Interviewer: We start with a 113-residue nanobody against the flagellar protein FliT from an unclassified Mariprofundus.

Target: MKTSPDAVQDQISGCLKALDGLNRCIRGRNWAKLGERDRALNSAMNQLQISVEKLPNLDDNLISQLQSLNLQFRRTQRKLSSLIRAAESDIASLEKGMRKVAMIREALDG

Starting design: DVQLQASGGGSVQAGGSLRLSCVASQNIGDLVAMGWYRQVPGSQRERVALILLGLISYAGSVEGRFTISRDNAKNSIYLQMNNLKPEDSAVYYCRAYSRGSYWGQGTQVTVSS

The predicted pose of the binder on its target:
């Protein structure tokens, strides 16, 4: 399988577009699309990883782009994890409150 | 120009464990990839475990038994090898990848039945 710096460059662009899409979903709290966008990003990153591993050499520009992409990817994944953890905490608090309301309602009826 | 020093190989009975270490001469945070490969005489080097772009991948034959990790403060990566089998016997090489591939000198792992 041939791999070229131009093909890797195109794959980096694809990863950046997927990152932007996921980041917009995170900012917009678009729960319906988060999973799809996360999977798309991870698939694009995996394909890039395979291609980069096969290149015999990387010039300084490509190295810089890959390192920048890696940092952006990790930052986005941390933001996603943070968002999910915050939502889980909110759900737990709501469930606790709902149990208290149910107990009060039962006491009033009895 | 990356210089790599691998260590931790040795002989062990089947079912045993070993931990390989690889120290890099430069900040490993600046590398595109680091990982472990192995080679038996007459065969090509095969990937055992690789960290590339924040992702870890393993050869299927070692998944669940081997764990790669990194310590940026010590410029090191490690390979924890558990439940070793005779077919894991090989020379293990660490690899760093930036402008090109840089290889450490191998460390022999021998697993006896």
């Amino acid at each position: 399988m041939k791999t070229s710096p131009d093909a890797v460059q195109d794959q980096i662009s694809g990863c950046l577009k997927a990152l932007d899409g996921l980041n917009r979903c995170i900012r917009g709290r678009n729960w319906a699309k988060l999973g799809e966008r996360d999977r798309a990003l991870n698939s694009a990153m995996n394909q890039l990883q395979i291609s980069v591993e096969k290149l015999p050499n990387l010039d300084d520009n490509l190295i810089s782009q890959l390192q920048s992409l890696n940092l952006q990817f990790r930052r986005t994944q941390r933001k996603l994890s943070s968002l999910i953890r915050a939502a889980e905490s909110d759900i737990a608090s709501l469930e606790k409150g709902m149990r208290k309301v149910a107990m009060i309602r039962e006491a009033l009826d009895g | 120009d990356v210089q790599l020093q691998a260590s931790g190989g040795g002989s062990v009975q089947a079912g045993g464990s070993l931990r390989l270490s690889c120290v890099a001469s430069q900040n490993i945070g600046d590398l595109v990839a680091m990982g472990w490969y192995r080679q038996v005489p007459g065969s090509q080097r095969e990937r055992v475990a690789l960290i590339l772009l924040g992702l870890i991948s393993y050869a299927g034959s070692v998944e669940g038994r081997f764990t790669i990790s990194r310590d940026n403060a010590k410029n090191s990566i490690y390979l924890q090898m558990n439940n070793l089998k005779p077919e894991d016997s090989a020379v293990y090489y660490c690899r760093a990848y930036s402008r090109g591939s840089y290889w450490g000198q191998g460390t022999q792992v021998t697993v006896s039945s």

How does it sit?

Designer: The predictions can't place it reliably on the target. No binder here has been made or tested, so structures and outcomes alike are computed. Numbering runs sequentially along each chain, without an antibody scheme, and each variant is compared with the baseline, the best design so far.

Interviewer: Up, down, or flat: predicted binding after L31Y, in the binder's CDR1?

Designer: Flat. The pose is uncertain with either leucine or tyrosine, so there are no dependable contacts to interpret. L31 stays.

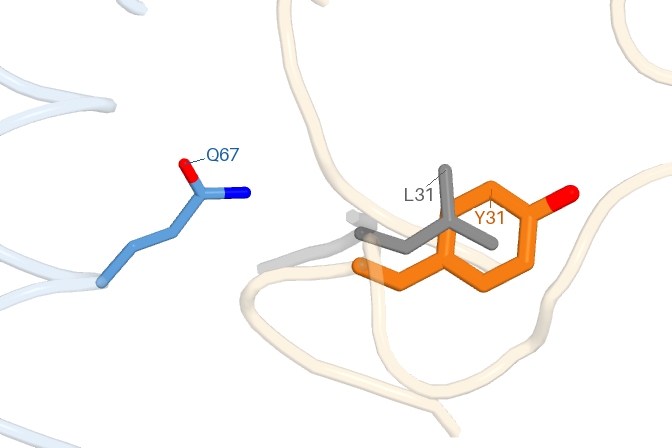
L31Y near the target's Q67, with the old side chain gray, the new one orange and target residues blue. The close-ups each come from a single predicted structure, whose polar contacts are dashed; the description keeps to bonds found in a majority of the models.

Interviewer: Does L52F, in CDR2, help or hurt?

Designer: It helps predicted binding, and a credible pose emerges. The binder's F52 rests against the target's L48, Q49 and V52, along a helix. A broad, nonpolar ring plausibly covers that patch better than leucine can. L52F joins the baseline.

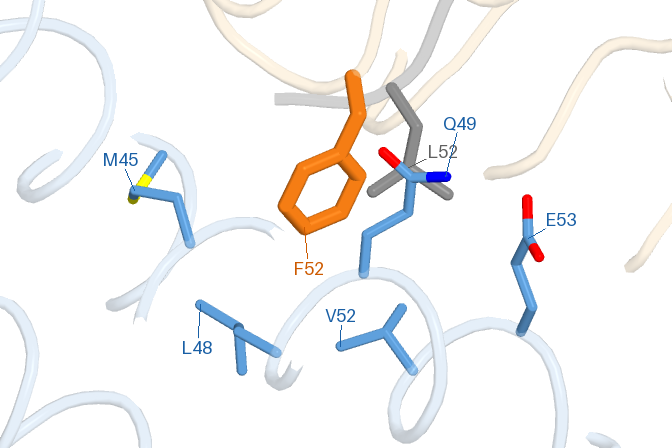
L52F with the target's M45, L48, Q49, V52 and E53.

Interviewer: Does F52Y raise, lower or preserve predicted binding?

Designer: It lowers it. The pose that sets the ring against the target's L48, Q49 and V52 becomes unreliable. Tyrosine adds only a hydroxyl, so I infer that the patch has no room or no hydrogen-bond partner for one. We keep F52.

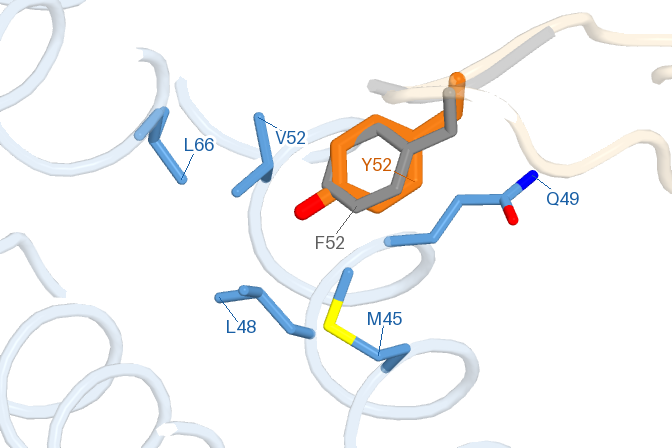
F52Y beside the target's M45, L48, Q49, V52 and L66.

Interviewer: What happens when the binder carries V32D, in CDR1?

Designer: Predicted binding deteriorates sharply. The valine lies against the target's L66, while the aspartate variant has no trustworthy placement. Pressing a charge against leucine would strip away its water with nothing in return, which may explain the loss. V32 remains.

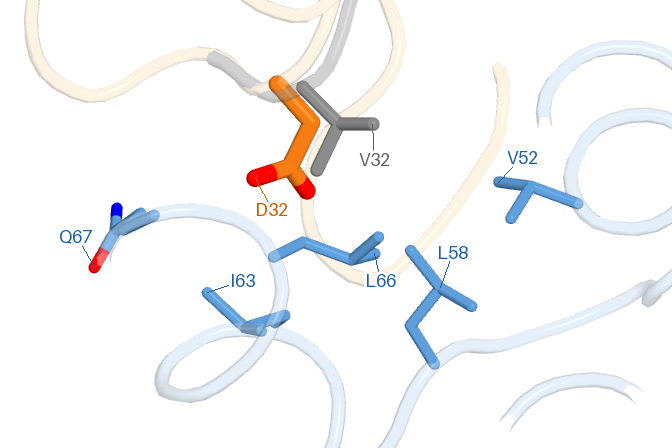
V32D overlaid on the earlier design's pose, among the target's V52, L58, I63, L66 and Q67.

Interviewer: Up, down, or flat for L53Y, in CDR2?

Designer: Down, in the prediction. The binder's L53 nestles among the target's M45, L66, L69 and N70, a mostly nonpolar group, and with tyrosine the pose is in doubt. A rigid ring with a polar tip probably fits there less well. The leucine stays.

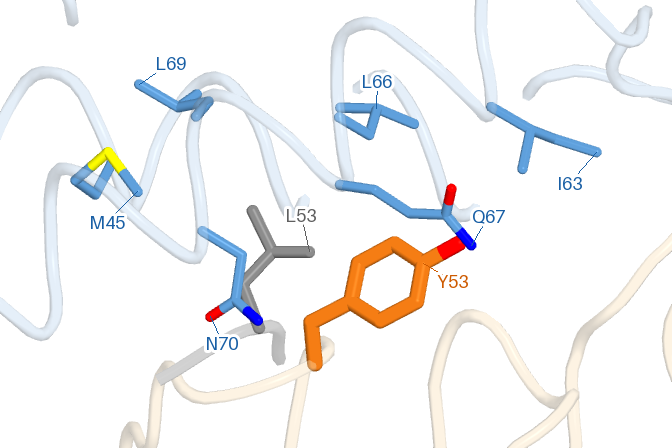
L53Y with target residues including M45, L66, L69 and N70.

Interviewer: And predicted binding after F52V?

Designer: Far down, and the binder no longer settles convincingly. Valine is nonpolar but probably too short to span the target's L48, Q49 and V52 as the ring does. Given the leucine result too, being hydrophobic seems insufficient here. F52 is retained.

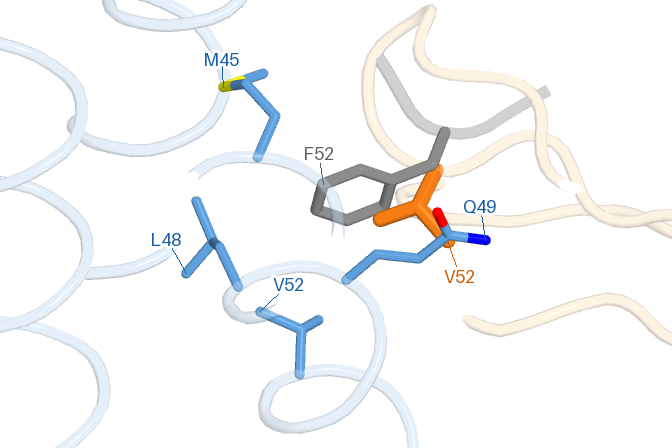
F52V facing the target's M45, L48, Q49 and V52.

Interviewer: Does F52P help or hurt?

Designer: It hurts predicted binding, again leaving no reliable pose. Proline gives up the aromatic surface that meets the target's L48, Q49 and V52, and it constrains the loop's backbone. The contacts don't explain why it costs less than valine. The baseline holds.

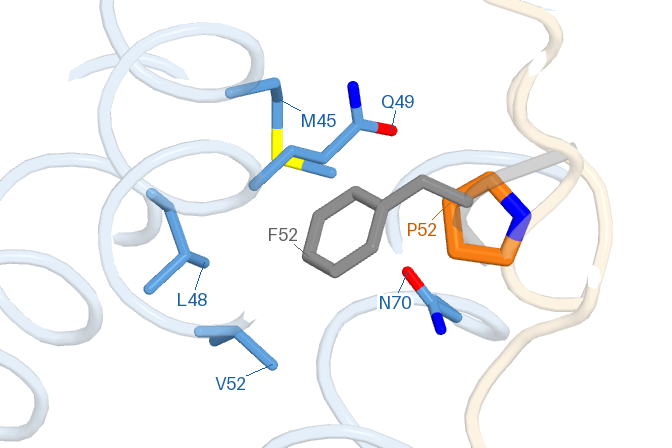
F52P with the target's M45, L48, Q49, V52 and N70.

Interviewer: Is R95Y, in CDR3, expected to raise, lower or preserve binding?

Designer: To lower it. The binder's R95 only grazes the target's E53, yet with tyrosine the placement becomes uncertain. A positive charge near that glutamate may matter more than so light a contact suggests. We keep the arginine.

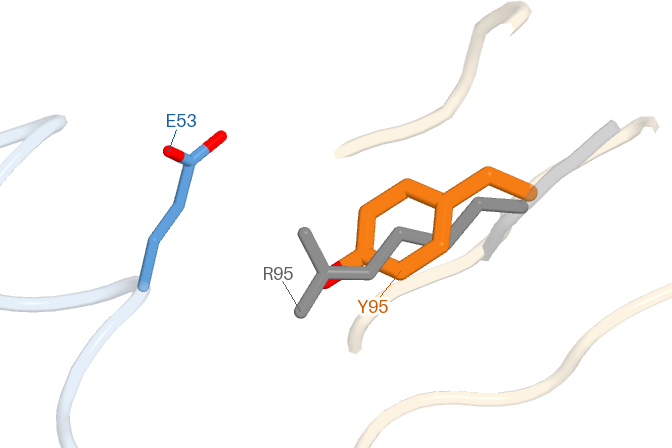
R95Y laid onto the earlier design's pose, near the target's E53.

Interviewer: What happens with L53D?

Designer: Modelled binding deteriorates badly. Leucine's fit against the target's M45, L66, L69 and N70 gives way to an undetermined pose. Aspartate is short and charged, so it likely suits this greasy surface even less than tyrosine. L53 stays.

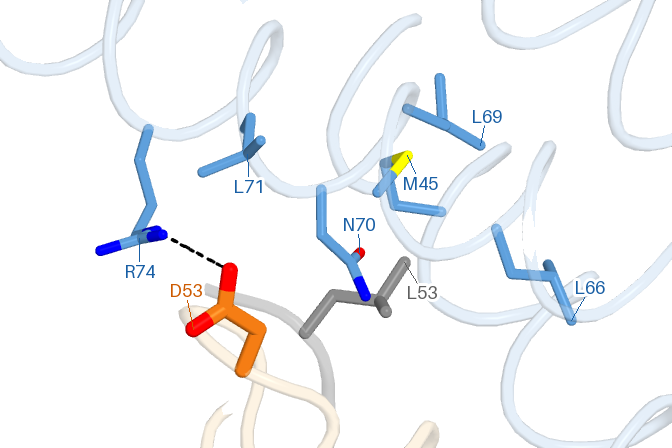
L53D with target residues including M45, L66, L69, N70 and R74.

Interviewer: Up, down, or flat: how does G54N, in CDR2, affect predicted binding?

Designer: Up. The glycine just brushes the target's N70 and F73, whereas asparagine reaches the target's R74 and lies against it. A small polar side chain seems a reasonable neighbor for arginine. The binder's L53 loses touch with the target's M45 and L69, but the variant still comes out ahead and becomes the baseline.

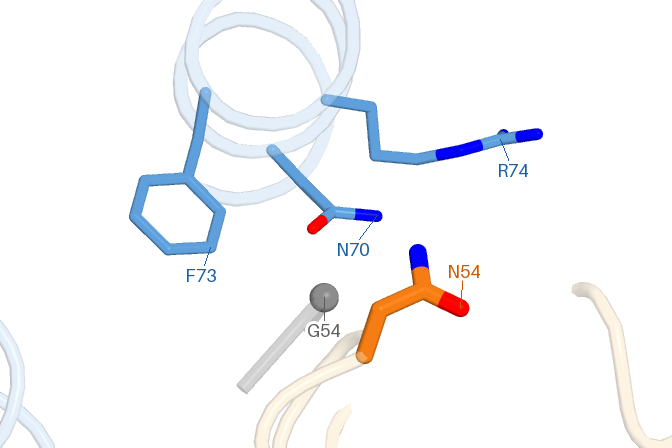
G54N beside the target's N70, F73 and R74.

Interviewer: Predicted binding after S98R, in CDR3?

Designer: Down, by a wide margin. Serine and arginine both only skim the target's L58 and I63, and the binder's L53 even regains the target's M45. Those contacts don't account for the drop. S98 stays.

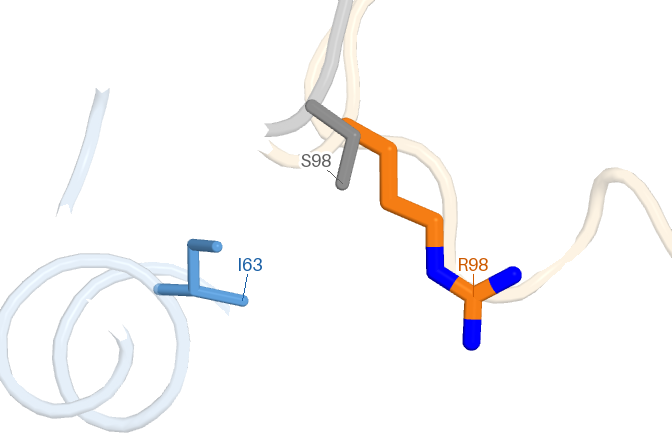
S98R near the target's I63.

Interviewer: Does S98Y help or hurt?

Designer: Neither, according to the prediction. Tyrosine makes real contact with the target's I63, where serine only skims L58 and I63. A ring against isoleucine is sensible chemistry, but an added contact need not bring a net gain. The baseline keeps serine.

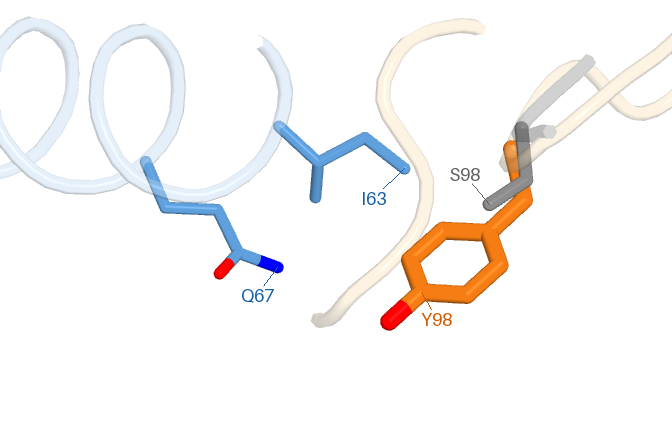
S98Y with the target's I63 and Q67.

Interviewer: Does Y97I, also in CDR3, raise, lower or preserve predicted binding?

Designer: It raises it greatly. The tyrosine hydrogen-bonds to the backbone of the target's V52 and L55 and leans on its V52 and L58. Isoleucine gives those up and sits against the target's E53, while the binder's R95 gains a hydrogen bond to that glutamate's backbone. My inference is that the smaller side chain lets CDR3 seat better around E53, outweighing the lost bonds. Y97I is carried forward.

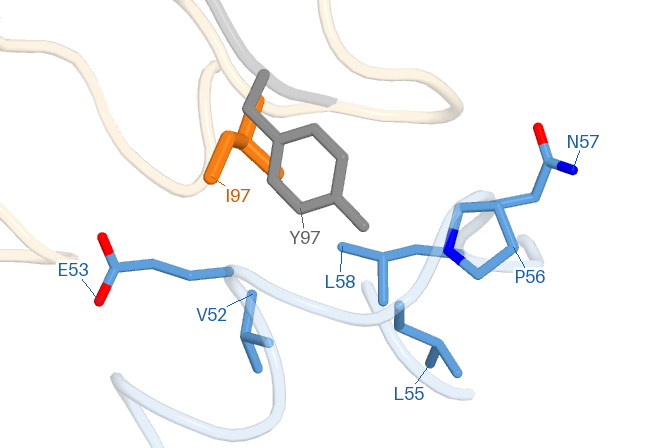
Y97I with the target's V52, E53, L55, P56, N57 and L58.

Interviewer: What happens if this baseline, with I97, carries S98R?

Designer: Predicted binding stays about level. As before, either side chain makes only glancing contact with the target's L58 and I63. The same change is very costly beside the binder's Y97, so its effect appears to depend on that neighbor, though the contacts don't show how. With no gain, S98 remains.

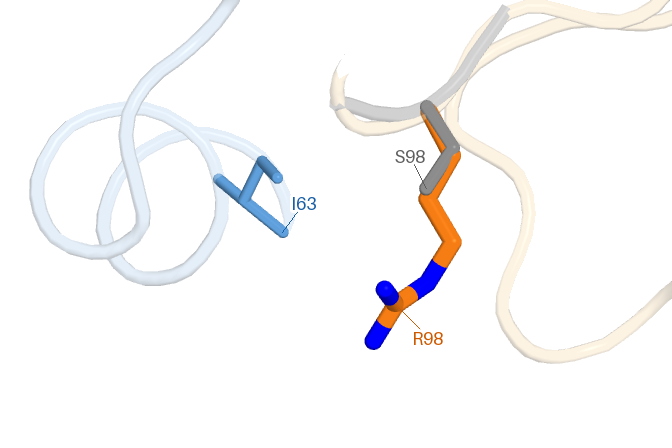
S98R in the I97 design, near the target's I63.

Interviewer: Up, down, or flat for N54D?

Designer: Flat, as computed. Aspartate keeps asparagine's contact with the target's R74, forms a salt bridge with it and hydrogen-bonds to the target's N70. The cost of pulling water off the charged groups may cancel those gains. We keep N54.

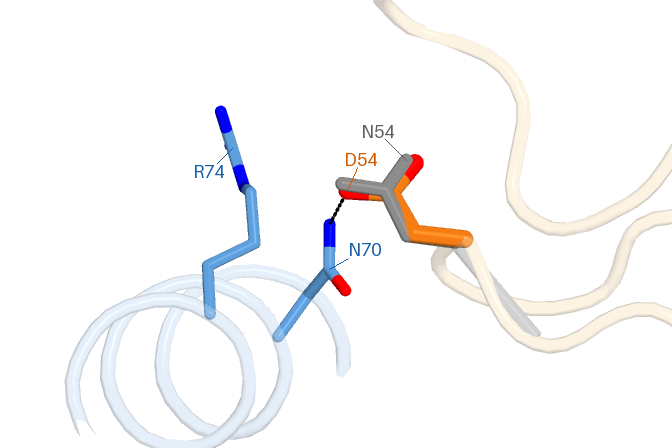
N54D with the target's N70 and R74.

Interviewer: Predicted binding after D30F, in CDR1?

Designer: Flat. The aspartate is only just in reach of the target's Q67. With phenylalanine, the binder's backbone hydrogen-bonds to Q67, but the ring finds nothing to rest on, which may be why it adds so little. D30 stays.

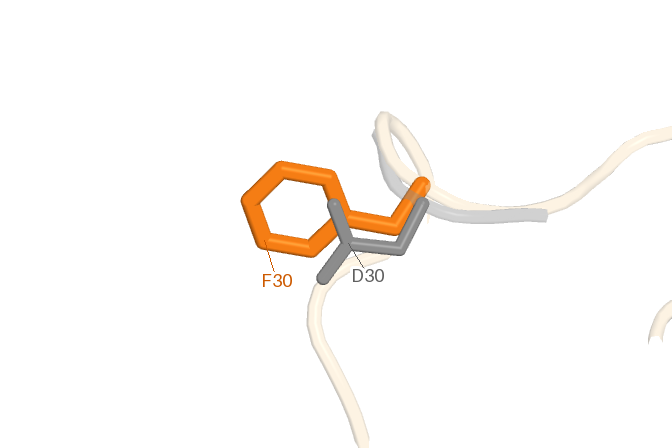
D30F, with no target residue close enough to be drawn.

Interviewer: Does V32I help or hurt?

Designer: Neither, in the model. In this baseline the valine meets the target's L58, I63 and L66, and isoleucine meets the same residues. The patch seems to accept an extra carbon without rewarding it, so V32 is kept.

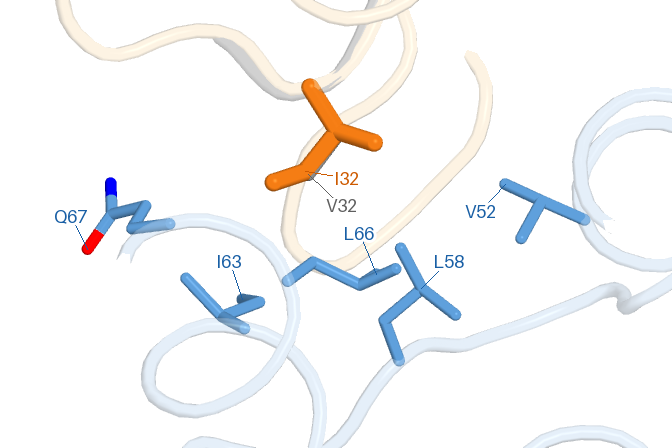
V32I among the target's V52, L58, I63, L66 and Q67.

Interviewer: Which design comes out best overall?

Designer: The one carrying L52F, G54N and Y97I. Its predicted binding is far better than the starting design's, and its interface is modelled with confidence.

Final design: DVQLQASGGGSVQAGGSLRLSCVASQNIGDLVAMGWYRQVPGSQRERVALIFLNLISYAGSVEGRFTISRDNAKNSIYLQMNNLKPEDSAVYYCRAISRGSYWGQGTQVTVSS

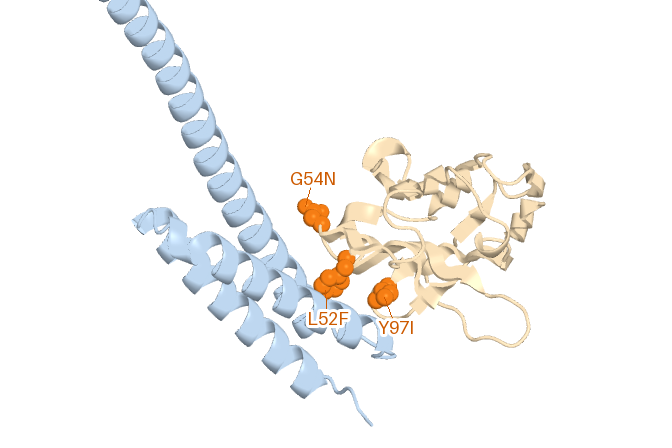
The final complex, with the target pale blue, the binder pale orange and the side chains that differ from the start as orange spheres.

Interviewer: So what does this target want from a binder?

Designer: The predictions favor well-fitted nonpolar side chains on its helices. The binder's F52 covers the target's L48, Q49 and V52, and no alternative tried matches phenylalanine. Binder position 53 prefers leucine, against the target's L66 and N70, and position 32 takes valine or isoleucine against the target's L58, I63 and L66. At binder position 54, asparagine or aspartate suits the target's R74.

They also favor surrounding the target's E53, with a compact isoleucine at binder position 97 and arginine at 95 bonding to the glutamate's backbone. From the binder's framework, Y37 hydrogen-bonds to E53 and R47 forms a salt bridge with it. Elsewhere, the binder's L50 meets the target's Q49 and E53, its L55 rests on F73, and its S57 hydrogen-bonds to Q49. Its R99 pairs backbones with the target's L58 and forms a salt bridge with D60. No variant probes the framework residues or these others, so their individual worth is unknown.

On the binder, the predictions argue against aspartate at 32 or 53, smaller side chains at 52, tyrosine at 52, 53, 95 or 97, and arginine at 98 beside Y97. Extra contacts at 30 or 98, or a salt bridge at 54, bring no clear predicted gain, so a change is best judged by how the whole binder fits.